The target is a peroxiredoxin from a Nitrospinota bacterium, possibly just one domain of the protein.

Target sequence: MSNGPTSGAQFVIFAHSGDYDRLYQVATLAVSASANGDDVRVILFFEALRRFADDDLDDTRLPASYGEEGSRIEARMKKARAHSVSDLIDTARQTGKLKLYACAAQVKFLDLSEEDLEGIVDEVISLPNFLKQTSGARTKLFI

Starting binder, a 77-residue minibinder: NEKIAAIIRYRKAIRVIRAFLRARGYDREEAIEAIKRARRVYVAAKKSKSPEEALDIMLDDFKDEYGDEFDEFLASQ

Predicted complex (target, then binder):
């Protein structure tokens, strides 16, 4: 619950990568910041937007640079009962503090339809407008 | 919030469909197309139905396409 008209600092994430380790970071940061009462805004670009739109967030394919260690990391996450990226995003949504955006230009570049974005993002927005809305954000992260 | 809950139910249903398609060995392109069809059914239904009704319509349409195999998969989850 907000502490009045100025409560809840904006926590902004610009997410472009489709790599699982980066998507996991986006999701865990969204959970933590929304649980703290922050106004969490995540704008999606490039492969991050593609994977969100395809609802393909839980494929744990790590960057090729992980090599054989990638499979071991995945196994340890399963053994530790780590929440999936999808579950974490759902958790962040449940707080009522998460708003997801698709960059309007990226929607066109990726040829995404209304059906592709249903249930995926709350708003399609131009980058200039997004920057205006978030100009006073306490936190801005590029992941 | 009821809108958030509906979004989450819809997204969970899509994830179950994806898991089903992977379990049956469908290739990536076939799975993408099957999921896109399901999402089109949902979006079309939502124009005149509640989210819950639209979800049921989507799942029924998917069951019509994949039959008892999908029902058996759902029961095993």
């Amino acid at each position: 619950m907000s502490n009045g008209p100025t409560s809840g600092a904006q926590f902004v994430i610009f997410a472009h990568s489709g790599d699982y380790d980066r998507l996991y970071q986006v999701a865990t940061l969204a959970v933590s910041a929304s649980a703290n009462g922050d106004d969490v805004r995540v704008i999606l670009f490039f492969e991050a937007l593609r994977r969100f739109a395809d609802d393909d967030l839980d494929d744990t394919r790590l960057p090729a640079s992980y090599g054989e260690e990638g499979s071991r990391i995945e196994a340890r996450m399963k053994k530790a009962r780590a929440h999936s990226v999808s579950d974490l995003i759902d958790t962040a949504r449940q707080t009522g503090k998460l708003k997801l955006y698709a960059c309007a230009a990226q929607v066109k570049f990726l040829d995404l339809s209304e059906e592709d974005l249903e249930g995926i993002v709350d708003e399609v927005i131009s980058l200039p407008n997004f920057l205006k809305q978030t100009s006073g954000a306490r936190t801005k992260l590029f992941i | 919030n009821e809108k958030i809950a509906a979004i989450i139910r819809y997204r969970k249903a899509i994830r179950v469909i994806r898991a089903f398609l992977r379990a049956r060995g469908y290739d990536r392109e076939e799975a993408i197309e099957a999921i896109k069809r399901a999402r089109r059914v949902y979006v079309a239904a939502k124009k005149s139905k509640s989210p819950e009704e639209a979800l049921d319509i989507m799942l029924d349409d998917f069951k019509d396409e994949y039959g008892d195999e999908f029902d058996e998969f759902l029961a095993s989850q």

The site is largely acidic. The binder's first helix lies across target D55, D90, R93 and G119, while its second meets target E115, D116 and E118. All structures and binding effects here are computational predictions, with no experimental measurements behind them. Each round mutates the incumbent, the best binder so far, and is judged against it.

## Round 1

Binder I7 packs against target R93 and G119, and binder Y42 against target E118. What follows from I7→L with Y42→F?

Result: Computed binding goes down sharply. L7 only grazes G119, F42 has no lasting contact, and binder R11 loses its salt bridge to target D55. Isoleucine's shape, tyrosine's hydroxyl or both may matter.

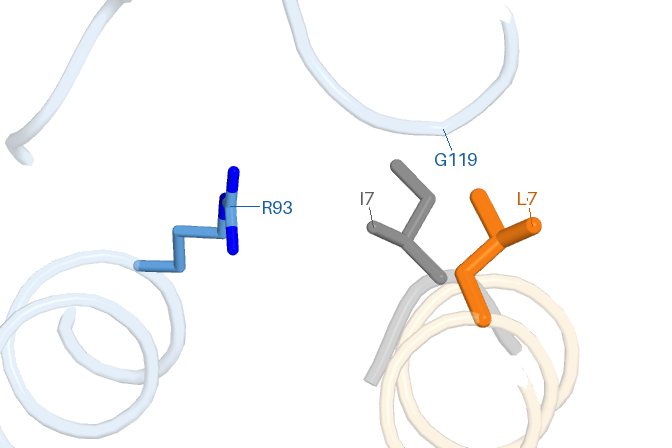
I7→L near target R93 and G119, with the old side chain gray, the new one orange and target residues blue. These views use one predicted model apiece and draw its polar contacts as dashes; the text follows the consensus of the predictions, so the two can differ.

## Round 2

Binder I8 rests on target D90 and Q94. What does I8→V do?

Result: Computed binding goes down. Valine keeps both partners but, one carbon smaller, probably fills the space less well.

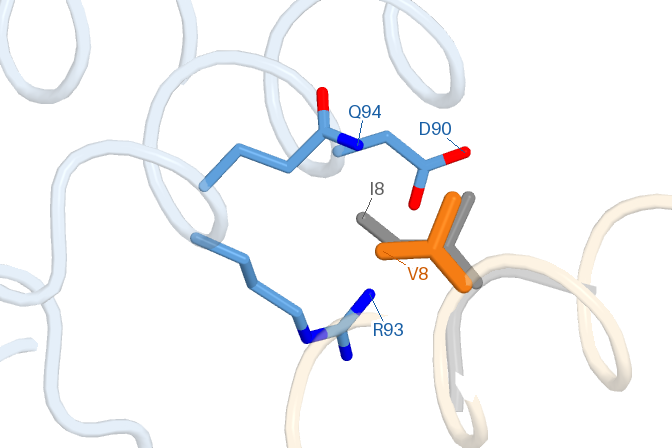
I8→V beside target D90, R93 and Q94.

## Round 3

Binder K12 brushes target D90, and binder R18 hydrogen-bonds to the backbone of target D54 and D55. How do K12→R and R18→H fare together?

Result: Computed binding holds about level. R12 forms a salt bridge with D90, while the shorter H18 gives up the backbone bonds. Gain and loss may cancel.

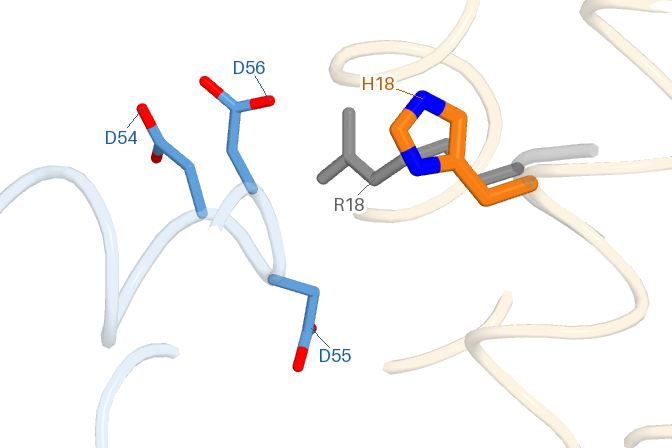
R18→H beside target D54, D55 and D56.

## Round 4

Binder R28, on the second helix, just reaches target D54. Does R28→H matter?

Result: There is little change in computed binding. H28 finds no stable partner, and arginine apparently had little to lose.

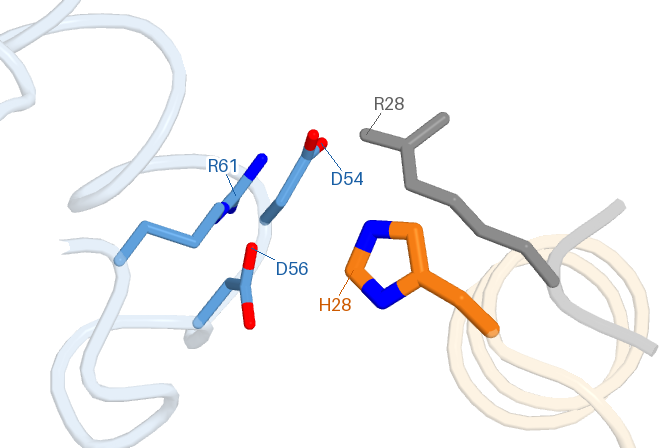
R28→H near target D54, D56 and R61.

## Round 5

Binder R39 hydrogen-bonds to the backbone of target A53 and D116, and binder K12 skims target D90. What about K12→E with R39→W?

Result: Computed binding goes down steeply, and the binder cannot be placed reliably. Tryptophan probably cannot reproduce arginine's bonds, and glutamate may repel D90; either could be responsible.

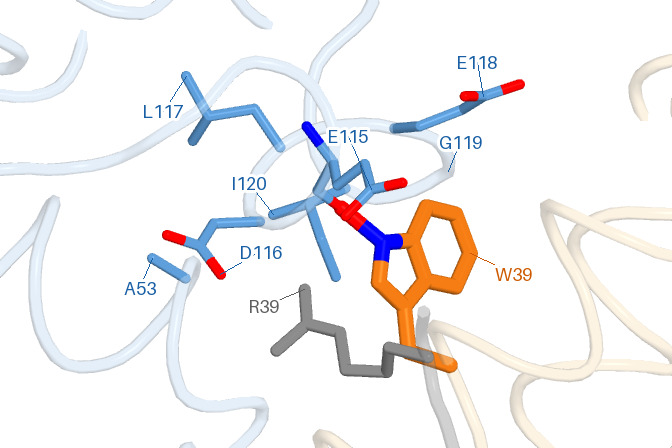
R39→W near target A53 and E115 through I120.

## Round 6

Binder L74, on the fourth helix, makes no regular contact with the target. What will L74→R do?

Result: It leaves computed binding about the same. R74 also lacks a partner, so its charge is probably too distant to help.

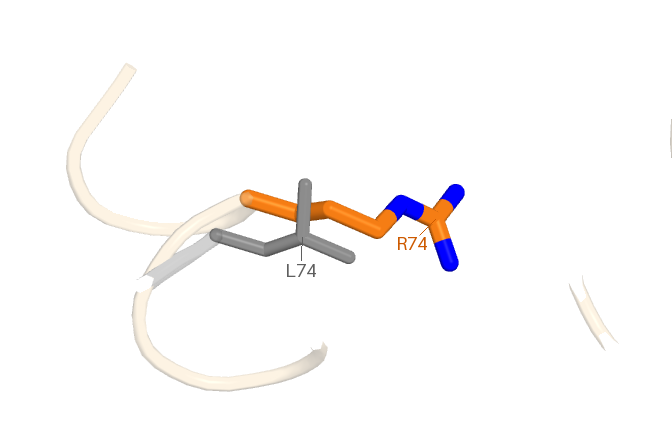
L74→R, with no target residue close enough to draw.

## Round 7

Binder I8 sits against target D90 and Q94. Binder R15 packs against target D55 and S86 and forms a salt bridge with D90. What comes of I8→P with R15→K?

Result: Computed binding goes far down, with no trustworthy docked arrangement. Proline may disrupt the helix, and lysine offers fewer hydrogen bonds than arginine, but their effects cannot be separated.

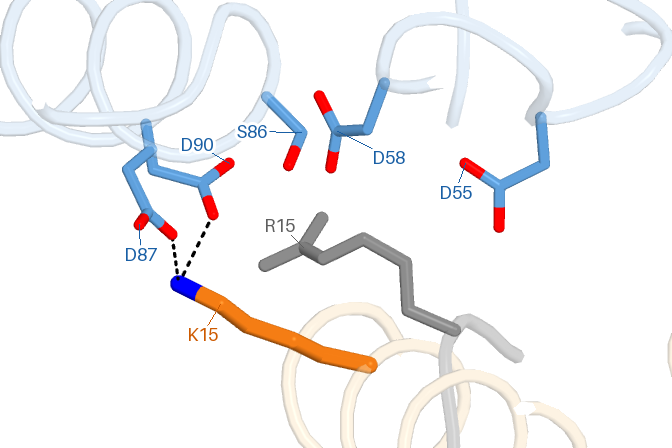
R15→K near target D55, S86, D87 and D90.

## Round 8

Binder I7 leans on target R93 and G119. How does I7→W compare?

Result: Down goes computed binding, by a wide margin. W7 keeps both partners and adds target V121 and D122, so the contacts do not explain the loss. This position may require isoleucine's particular shape.

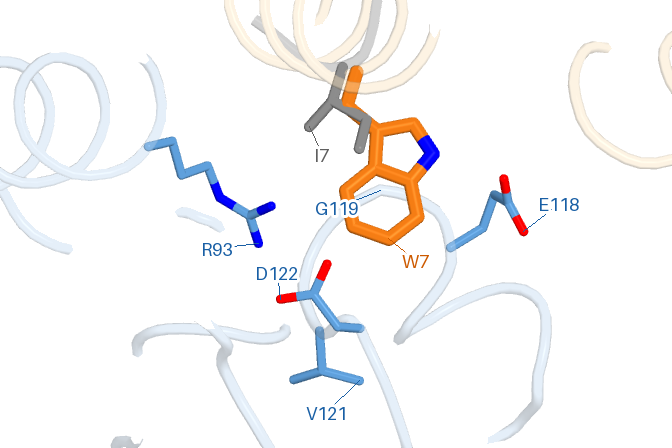
I7→W among target R93, E118, G119, V121 and D122.

## Round 9

Binder R11 forms a salt bridge with target D55, packs against target G119 and lies near positively charged target R93. What happens with R11→L?

Result: Computed binding goes up, and this variant becomes the incumbent. L11 only lightly touches target D55, D90, R93, G119 and I120. Removing a charge beside R93 may be worth more than the salt bridge, although binder R15 now approaches R93.

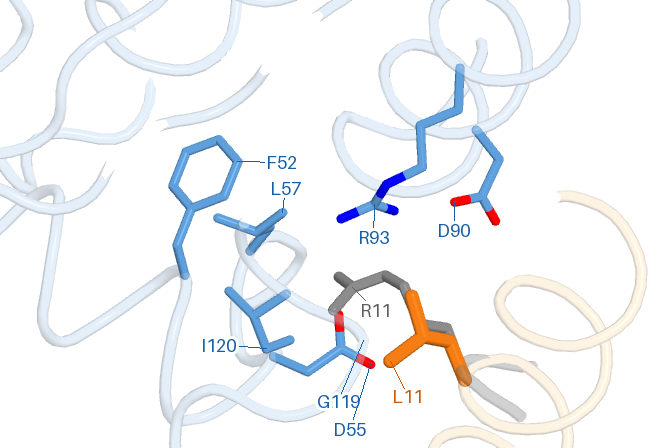
R11→L among target F52, D55, L57, D90, R93, G119 and I120.

## Round 10

Binder R39 now bonds to the backbone of target A53, E115 and D116, and binder K46 forms a salt bridge with target E118. What of R39→F with K46→R?

Result: The pair sends computed binding sharply down, leaving the binder's placement uncertain. Phenylalanine's ring cannot supply those hydrogen bonds, a plausible cause, though again an aromatic at 39 is not tested alone.

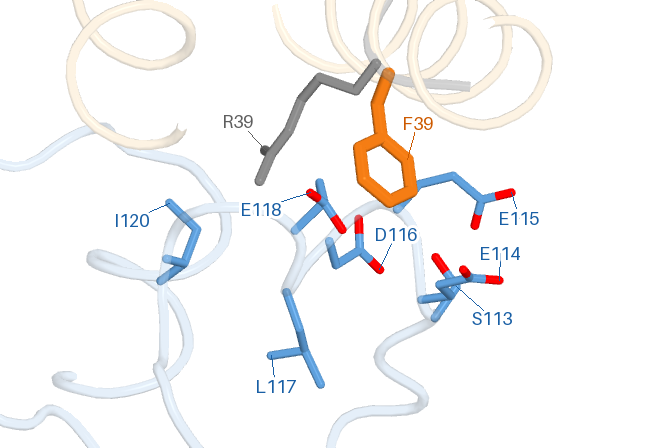
R39→F laid onto the earlier design's pose, near target E115, D116 and E118.

## Round 11

In the incumbent, neither binder R28 nor binder I35 holds a persistent target contact. What do R28→H and I35→T do together?

Result: Computed binding goes up substantially, and both mutations join L11 in the new incumbent. H28 hydrogen-bonds to target D56 and packs against target D59, while T35 has no steady partner. Binder I8, Y10 and I14 gain packing, suggesting a reseated first helix. Since R28→H alone changed little in round 4, its new contacts may depend on T35, L11 or both.

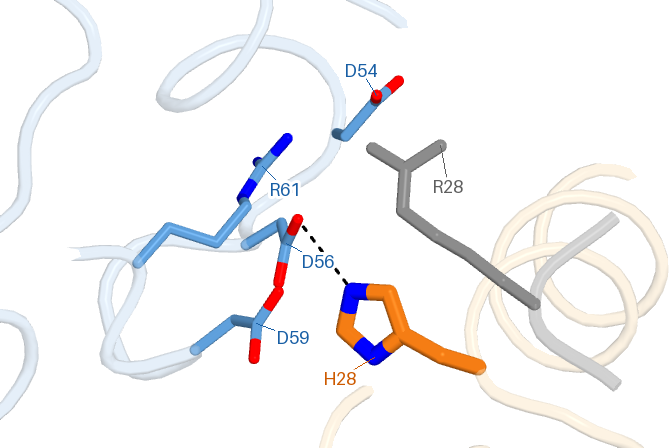
R28→H beside target D54, D56, D59 and R61.

## Round 12

Binder I4 packs against target R93 and Q94, while binder K46 lies along target E118 and pairs with its charge. How about I4→W with K46→R?

Result: Here computed binding goes down. W4 additionally reaches target G96, but R46 loses the salt bridge and binder Y10 leaves target G119. The ring's bulk or the missing bridge could be the cause.

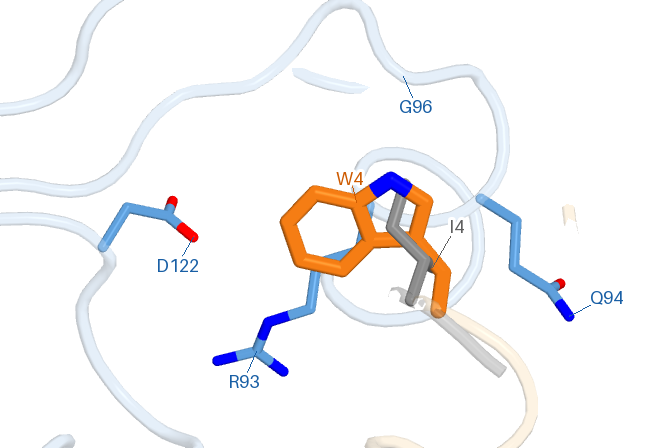
I4→W beside target R93, Q94, G96 and D122.

## Round 13

Binder I8 now contacts target D90 and R93, and binder K46 still pairs with target E118. Where does I8→L with K46→R lead?

Result: Computed binding is essentially unchanged, so the incumbent stays. L8 packs against target D90 and Q94, and R46 scarcely meets E118. Unless leucine compensates, that salt bridge matters little, casting suspicion on F39 and W4 in the earlier pairings.

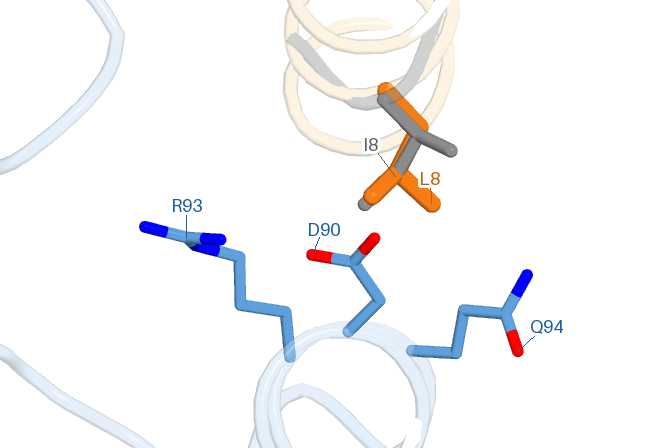
I8→L beside target D90, R93 and Q94.

## Round 14

Binder V43 nestles against target E114, E115 and E118, while binder L74 is away from the interface. What is the effect of V43→F with L74→R?

Result: Computed binding goes down. F43 retains only E118, and binder I8, Y10 and I14 lose packing. Because L74→R was neutral in an earlier design, the ring is the likelier cause, perhaps by displacing the binder.

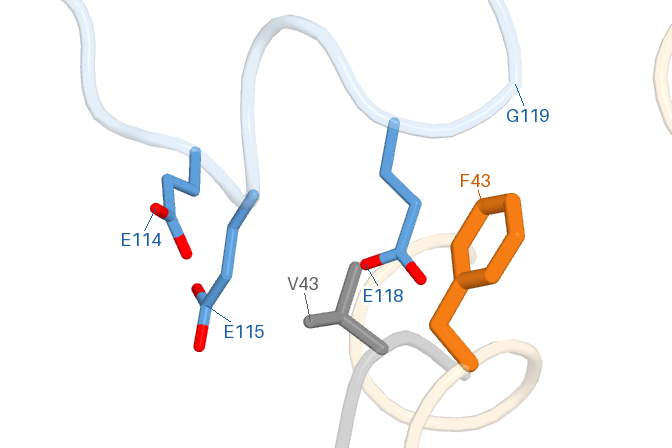
V43→F beside target E114, E115, E118 and G119.

## Round 15

Binder R40 packs against target E115 and forms a salt bridge with it; binder V43 touches target E114, E115 and E118. How do R40→K and V43→F combine?

Result: Together they take computed binding a long way down. K40 preserves the bridge, F43 shifts toward target G119, and binder I4, I8 and Y10 lose contacts. Crowding at 43 fits again, though lysine may contribute.

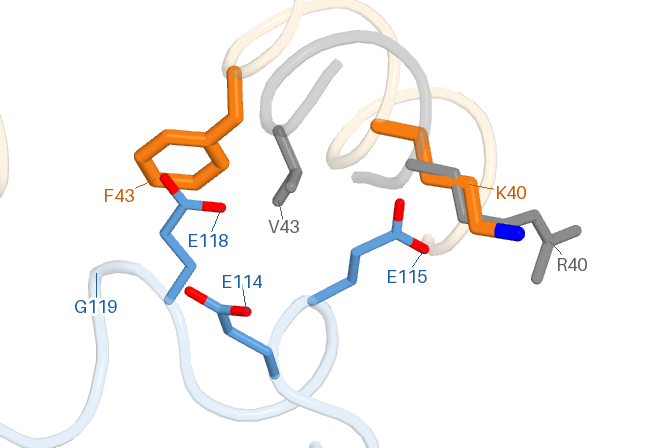
V43→F and R40→K near target E114, E115, E118 and G119.

## Round 16

Binder I7 rests on target G119, and binder V43 on target E114, E115 and E118. What do I7→T and V43→F bring?

Result: Computed binding goes down markedly. The smaller, polar T7 hardly reaches G119, F43 packs against E118 and G119, and the first helix again sheds contacts. Both mutations may hurt.

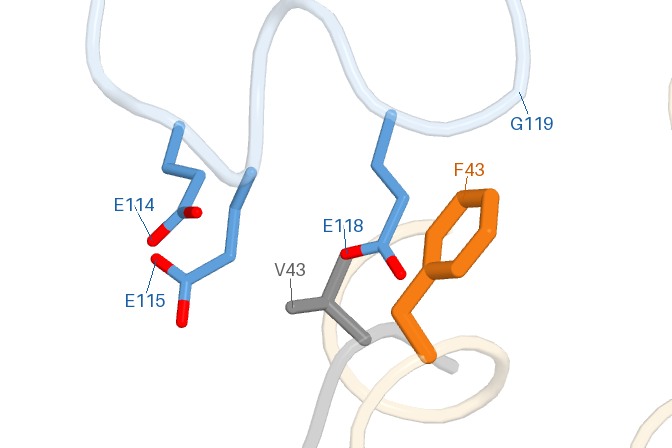
V43→F near target E114, E115, E118 and G119.

## What the target wants

The best design is the round 11 incumbent, carrying R11→L, R28→H and I35→T. Its computed binding is far above the start's, and its interface is predicted with confidence.

Final binder: NEKIAAIIRYLKAIRVIRAFLRARGYDHEEAIEATKRARRVYVAAKKSKSPEEALDIMLDDFKDEYGDEFDEFLASQ

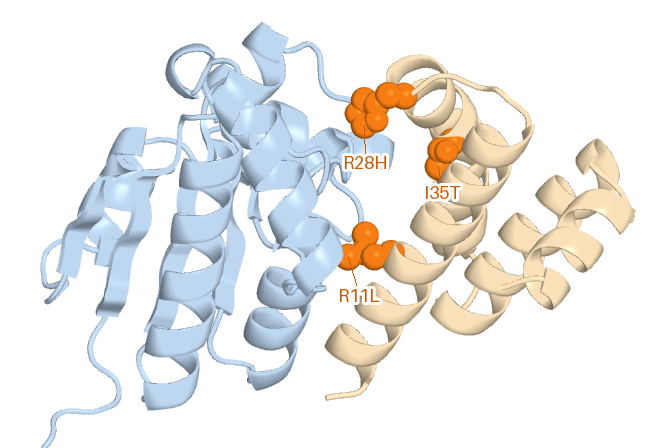
The final complex, with the target pale blue, the binder pale orange and side chains that differ from the start as orange spheres.

On the binder's first helix, the predictions favor aliphatic side chains facing target D90, R93, Q94 and G119: isoleucine at 4 and 7, isoleucine or leucine at 8, and leucine rather than arginine at 11. Binder R15 and R18 supply charge and hydrogen bonds around target D55.

On the second helix, they favor H28 by target D56 and D59, accompanied by T35; R39 bonding to the target backbone; and a compact V43. Binder K36, R40, K46 and K47 form salt bridges with the target's acidic rim, and binder Y10 and Y42 pack against target E118.

The predictions argue against replacing binder I7, shrinking I8 or putting proline there, and placing aromatic rings at 4, 39 or 43, although the proline and those rings were tested only in pairs. This acidic surface appears to suit positive charge where a partner awaits it, and closely fitting hydrophobic side chains near target R93.